Side-chain replacements in a nanobody against a Sphingomonas DUF4892 protein

The target is a DUF4892 domain-containing protein from Sphingomonas, possibly one domain of it: MVLTLAAAALLNAAAAQSLISTDQLPNLFIAACFDGSVRMSGGDATPIPFSELPAALRRRLGSPSAAKVWKLRGGDPSYLYLLDYAGRSNPKICGVAAENMALRSASAVVETRLYGRPASAELAKSTEWLNVAQGYKALATRAGGYTILQVNWLAPKLAEVPQTQ

The starting binder is a nanobody, numbered sequentially along its chain: QVQLQESGGGLVQAGGSLRLSCAASGSIGPIIAVGWYRQAPGKQRELVAAIITGRPPEYANSVKGRFTISRDNAANTVYLQMNSLKPEDTAVYYCNVLQDVTEFIVFAYWGQGTQVTVSS

Predicted starting complex, target first:
Amino acid sequence: MVLTLAAAALLNAAAAQSLISTDQLPNLFIAACFDGSVRMSGGDATPIPFSELPAALRRRLGSPSAAKVWKLRGGDPSYLYLLDYAGRSNPKICGVAAENMALRSASAVVETRLYGRPASAELAKSTEWLNVAQGYKALATRAGGYTILQVNWLAPKLAEVPQTQ
Amino acid sequence: QVQLQESGGGLVQAGGSLRLSCAASGSIGPIIAVGWYRQAPGKQRELVAAIITGRPPEYANSVKGRFTISRDNAANTVYLQMNSLKPEDTAVYYCNVLQDVTEFIVFAYWGQGTQVTVSS
């Protein structure tokens, strides 16, 4: 039955294209938050308001002045978020949170990507990465049933700096 | 919240010295790093010197051996001693303080800047 074989092949191809694998979430974090090269399609993620982010995450993120949040397609709850905060301190926060992302393997991926090569055995256990020269602090942690990969961008407010004469 | 006030900038001849100060006031919470950055006209901001709490000071390669960062925790003040100044050190210098506000949010506080001009 030619129709039966074609239908099975199409269903398999569609299923393979529609899920973000949990083991790819650390790579998504780097691509979205450091490289700025990720494009989120409607098949990969659904935009949601900040108020629909789980309460356990919202309690830790406070009250951002602007938010872009996506619920990621996958078997388990997972989210990508970009947050801004008002005031003289103006961090930008970019993060990925997921219920079943393994903290230690996620930390190892982040460390490898941030150093540009495999970290030493001593550095493979880091859960915080502070880079004062590039102006960021990244972290990996578990909170409220989620594994969280997050970066705070710590850039100055250049709009308040006079242009040079 | 934390307010930062820089002072000590000005005009100096090449080979001279300046000492920048950054006084912090307001709601002083746990500080994880303090530092000095600079921005010259038409250039991106660059790190000059920083102290990450619990670590030795770090410096941009262009200022090593000439500049010294220090902090006085009792006075909530960060200093930058700038010796053997060169014309390429001409920039607006910004003080920066990184503070843990929550487990997830690290706030960066910036001063308004102080101009350093090194004439040849």

The target site spans a strand surface including Lys137, Leu139 and Asn152, helical Arg60 and Leu61, and loops carrying Ser89, Val132 and Leu154. The binder's CDR3 runs across it, while CDR2 and the framework gather around target Val132. All structures and binding outcomes here are computed, with no experiment behind them. Each step modifies the parent, the best design so far.

What do I32W, I52D and A108Y do together? In CDR1, Ile32 grazes target Lys137; in CDR2, Ile52 rests on target Leu130 and Val132; in CDR3, Ala108 meets target Ser89 and Leu154. Predicted affinity falls sharply, and the parent stays. No reliable pose emerges, so added bulk and a charge against a hydrophobic patch are only suspects.

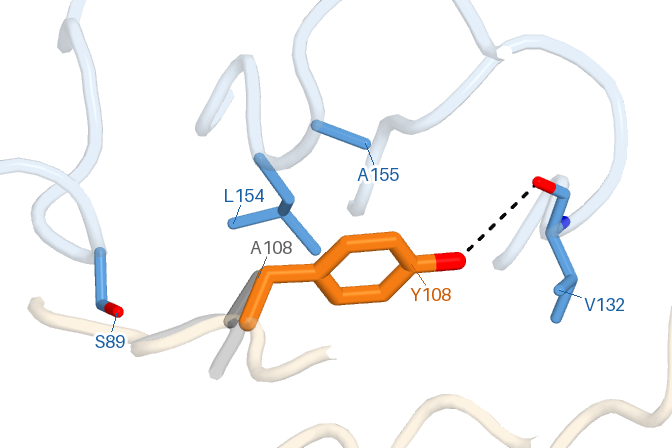
A108Y near target Ser89, Val132, Leu154 and Ala155, with the old side chain gray, the new one orange and target residues blue. Each close-up shows one of several predicted models, with close polar atoms joined by dashes; some don't hold up in repeat predictions, and the text doesn't count them.

How do A50K and A108T fare? Binder Ala50 sits against target Val132, and Ala108 hydrogen-bonds through its backbone to target Ser89. The pair is predicted to weaken binding and is dropped. The binder shifts, both new residues barely reach the target, and framework Tyr37 loses its hydrogen bond to target Val132. Lysine may suit this nonpolar spot poorly, though threonine could also contribute.

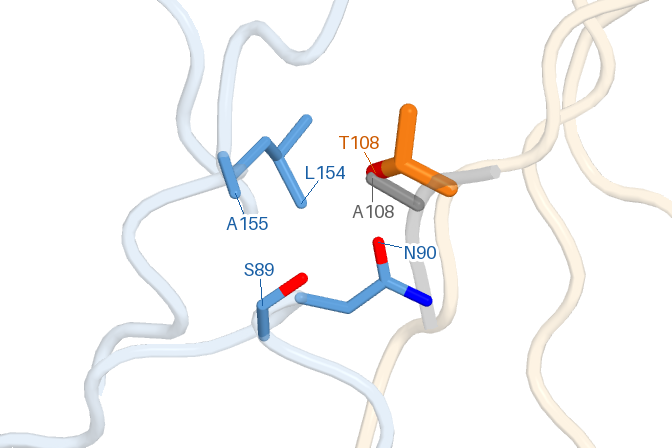
A108T beside target Ser89, Asn90, Leu154 and Ala155.

What about V106T alone? This CDR3 valine lies against target Lys137 and Asn152. The variant is a better predicted binder and becomes the parent. Thr106 contacts target Asn152 and Leu154 and gains a backbone hydrogen bond to Asn152. Threonine keeps valine's branched shape and probably suits the polar surroundings better, although the new bond does not use its hydroxyl.

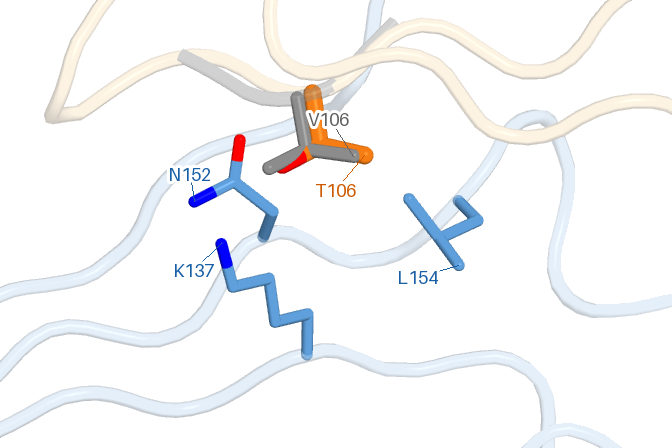
V106T among target Lys137, Asn152 and Leu154.

What follows from D100R, F104L and F107T, all in CDR3? Asp100 forms a salt bridge with target Lys137, Phe104 nestles among target Arg60, Thr141, Ala143 and Ile148, and Phe107 covers target Ser89 to Pro91. Predicted affinity rises, and all three carry forward. Arg100 pairs with target Glu128, despite the like charge of Lys137 nearby, and binder Thr106 now hydrogen-bonds to that lysine. Leu104 reaches target Leu61 and Leu139, while Thr107 retains Ser89 and Asn90. The rearranged polar pairings may help, but no replacement can be credited separately.

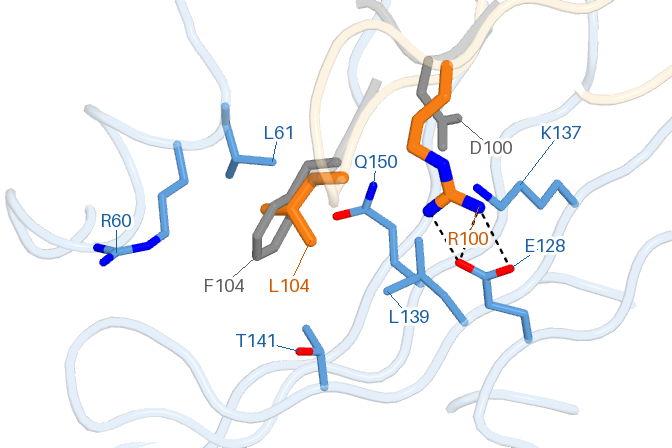
F104L and D100R with target Arg60, Leu61, Glu128, Lys137, Leu139 and Thr141.

Does T107I change anything? Binder Thr107 leans on target Ser89 and Asn90. Predicted binding is essentially unchanged, so threonine stays. Isoleucine touches only Ser89, suggesting that the hydroxyl matters little against this loop.

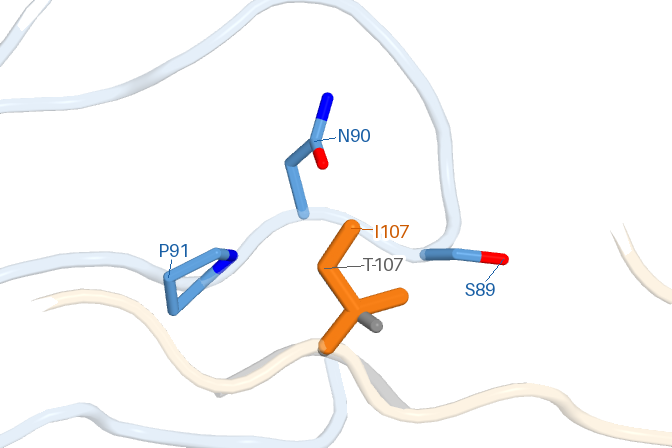
T107I next to target Ser89, Asn90 and Pro91.

How does the complex respond to I32V, I105G and T106R? Binder Ile32 brushes target Leu130 and Lys137, Ile105 contacts target Tyr85 and Pro91, and Thr106 bonds to target Lys137 and Asn152. The set is predicted to destabilize the complex severely and is discarded. The model yields no trustworthy pose. Glycine may remove useful packing, and arginine may be repelled by Lys137.

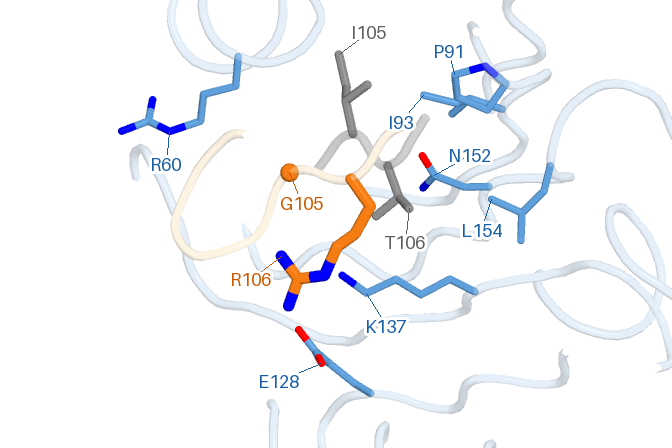
T106R and I105G laid onto the parent's pose, near target Pro91, Ile93, Lys137 and Asn152.

What if the replacements are I32L, A50G and T106L? Binder Ile32 is marginal to the interface, Ala50 touches target Val132, and Thr106 lies among target Lys137, Asn152 and Leu154. This is a far poorer predicted binder, and the parent stands. With no dependable pose, the cause is uncertain, but leucine cannot supply threonine's side-chain hydrogen bond and glycine gives up alanine's methyl group.

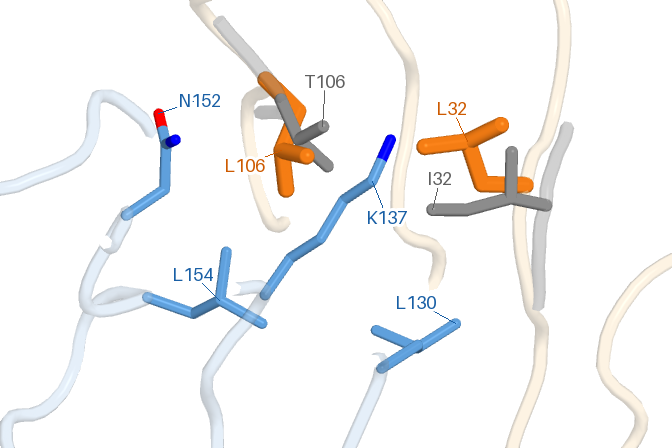
T106L and I32L with target Leu130, Lys137, Asn152 and Leu154.

What does L104Y do by itself? Binder Leu104 fits among target Arg60, Leu61, Leu139 and Ile148, its backbone bonding to Gln150 and Asn152. Predicted affinity drops steeply, so leucine stays. Tyrosine hydrogen-bonds to Arg60 but loses the backbone bond to Asn152, and binder residues 103, 105 and 107 shed contacts. Accommodating the hydroxyl may pull CDR3 out of place.

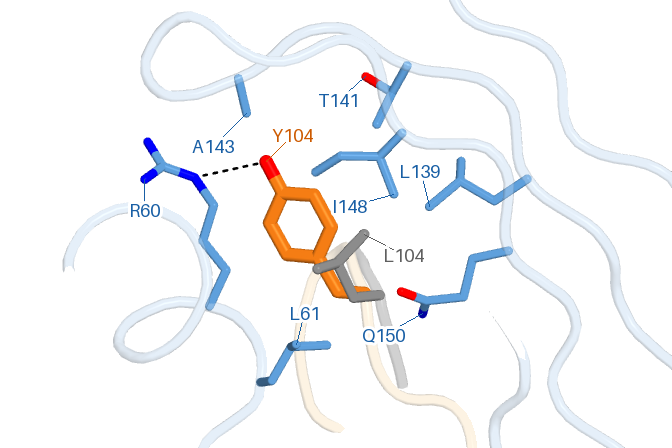
L104Y among target Arg60, Leu61, Leu139, Thr141, Ala143 and Ile148.

Where do L98I and A108V lead? In CDR3, Leu98 touches target Leu154, and Ala108 shares a backbone hydrogen bond with target Ser89. They are predicted to strengthen binding, and both join the parent. Ile98 keeps its contact, Val108 adds packing against target Leu154 and Ala155, and binder Ile32 settles onto target Leu130. Fuller hydrophobic packing is a plausible explanation, with the credit undivided.

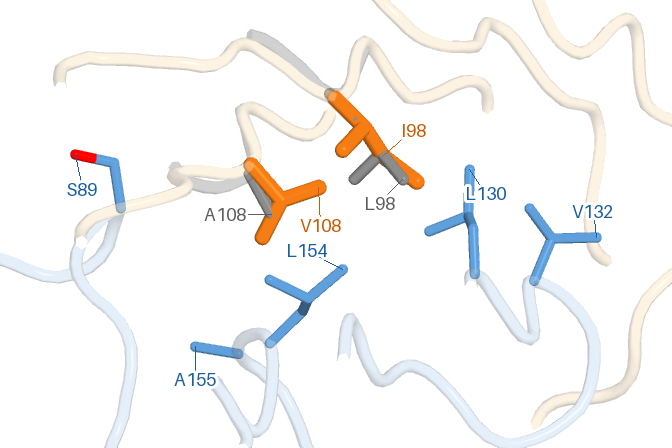
A108V and L98I with target Ser89, Leu130, Val132, Leu154 and Ala155.

What is the effect of T107G with V108A? Binder Thr107 contacts target Ser89 and Asn90, while Val108 meets Ser89, Leu154 and Ala155. Predicted affinity falls, and neither is kept. Gly107 scarcely touches the target, and Ala108 retains only Leu154. Smaller side chains and a more flexible backbone probably loosen this stretch.

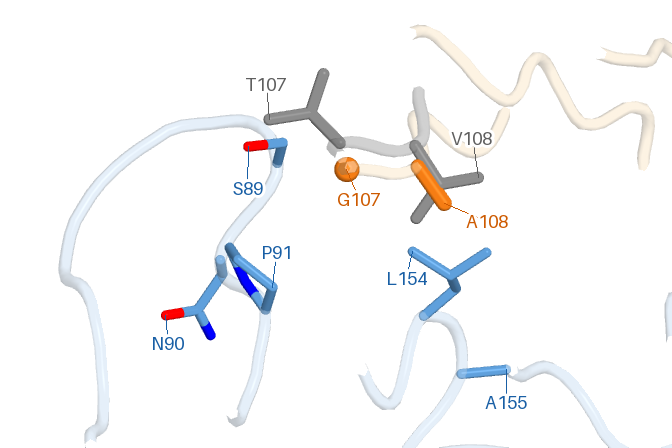
V108A and T107G near target Ser89, Asn90, Pro91, Leu154 and Ala155.

Does I52L matter? Binder Ile52 covers target Leu130 and Val132. Predicted affinity holds about level, and the parent is retained. Leucine covers the same pair, amid some reshuffling of contacts elsewhere, so either aliphatic shape seems adequate.

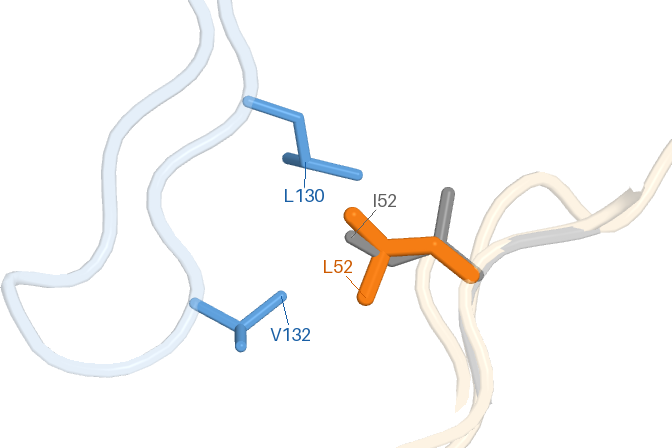
I52L against target Leu130 and Val132.

What happens with L104F? Binder Leu104 still occupies the pocket lined by target Arg60, Leu61, Leu139 and Ile148. The result is a comparable predicted binder, so leucine remains. Phenylalanine exchanges Leu61 for Thr141 and preserves the backbone bonds to Gln150 and Asn152. This points to tyrosine's hydroxyl, more than its ring, as the earlier problem.

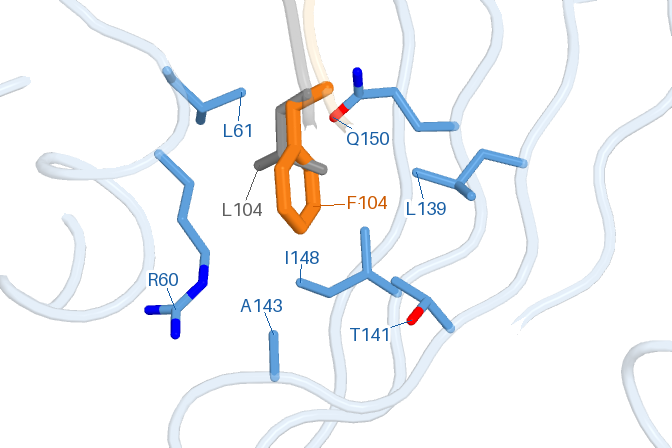
L104F among target Arg60, Leu61, Leu139, Thr141, Ile148 and Gln150.

How do I52P, E103M and T107D combine? Binder Ile52 contacts target Leu130 and Val132, Glu103 in CDR3 hydrogen-bonds to target Thr141, and Thr107 adjoins target Ser89 and Asn90. They are predicted to weaken binding greatly and are set aside. Met103 spreads over target Glu128, Leu139 and Thr141, but Pro52 and Asp107 hardly make contact, and binder Thr106 loses its backbone bond to target Asn152. These losses probably outweigh methionine's added packing.

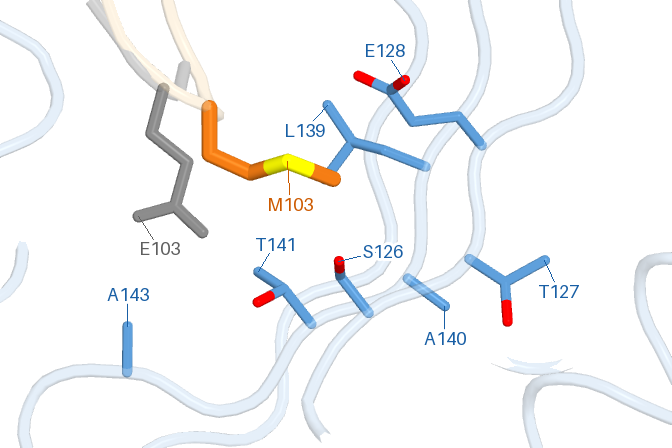
E103M with target Glu128, Leu139, Thr141 and Ala143.

What comes of I98Y, R100H and L104Q? Binder Ile98 touches target Leu154, Arg100 pairs with target Glu128, and Leu104 fills its pocket. The variant is a much poorer predicted binder, leaving the parent in place. Tyr98 additionally reaches target Val132, and His100 bonds to target Lys137, but the salt bridge disappears. Gln104 keeps its backbone bonds while packing only against target Arg60, so lost hydrophobic contact is a likely contributor.

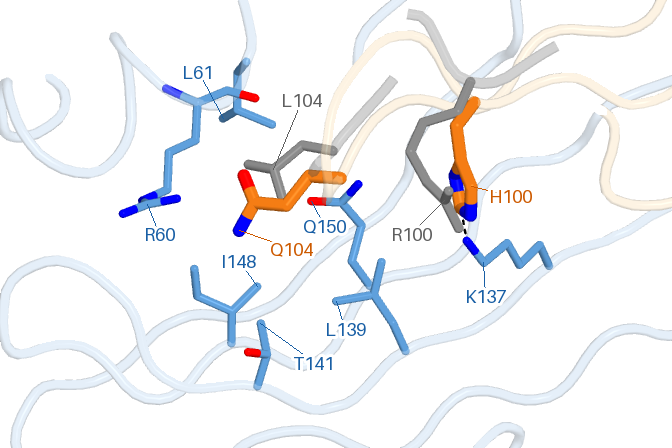
L104Q and R100H with target Arg60, Leu61, Lys137, Leu139 and Ile148.

What do A33R, I52R and T106D bring? Ala33 in CDR1 skims target Leu130 and Val132, Ile52 rests on both, and Thr106 bonds to target Lys137 and Asn152. A large fall in predicted affinity rules the set out. Arg33 reaches Leu130, while Arg52 and Asp106 form salt bridges with target Glu128 and Lys137, respectively. However, the binder shifts, and its Tyr37 and Leu47 lose hold of target Val132. The new charge pairs apparently cannot compensate for the disturbed fit.

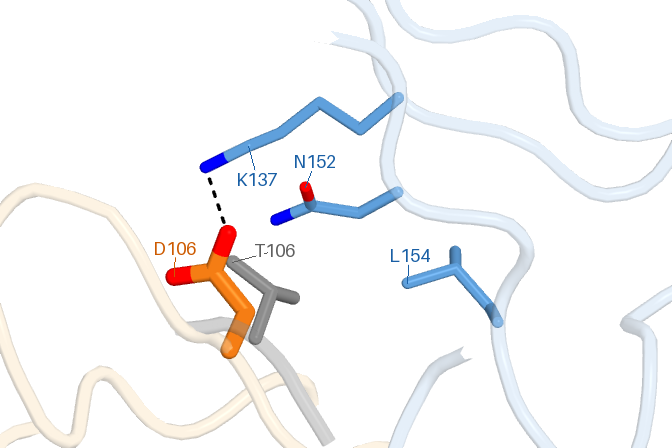
T106D beside target Lys137, Asn152 and Leu154.

The best design carries L98I, D100R, F104L, V106T, F107T and A108V, and is a far better predicted binder than the start, with a confidently modelled interface: QVQLQESGGGLVQAGGSLRLSCAASGSIGPIIAVGWYRQAPGKQRELVAAIITGRPPEYANSVKGRFTISRDNAANTVYLQMNSLKPEDTAVYYCNVIQRVTELITTVYWGQGTQVTVSS

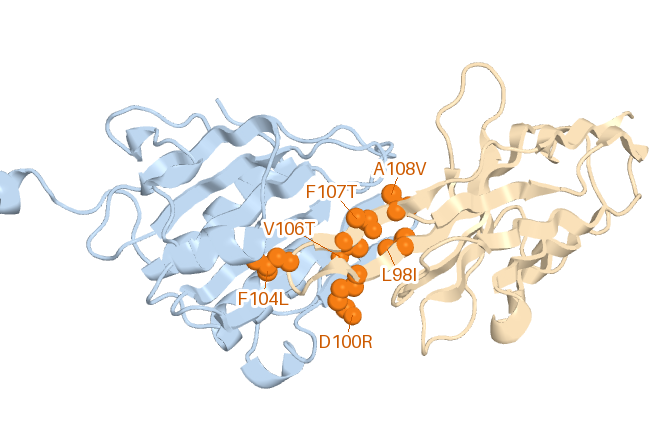
The final complex, with the target pale blue, the binder pale orange and side chains that differ from the start as orange spheres.

The predictions favor a CDR3 anchored by backbone hydrogen bonds from binder positions 104, 106 and 108 to target Gln150, Asn152 and Ser89. They favor leucine or phenylalanine at 104, threonine at 106 beside target Lys137, and threonine or isoleucine at 107. Ile98 and Val108 against target Leu154, and Arg100 facing target Glu128, are supported only in combinations. Around target Leu130 and Val132, the favored binder keeps Ala50, isoleucine or leucine at 52, and framework Tyr37 and Leu47. Tyrosine at 104 is the clearest thing to avoid. With less certainty, because they came with other replacements, the predictions also disfavor glutamine at 104, charges at 50 or 52, glycine at 105 or 107, and large or charged side chains at 106.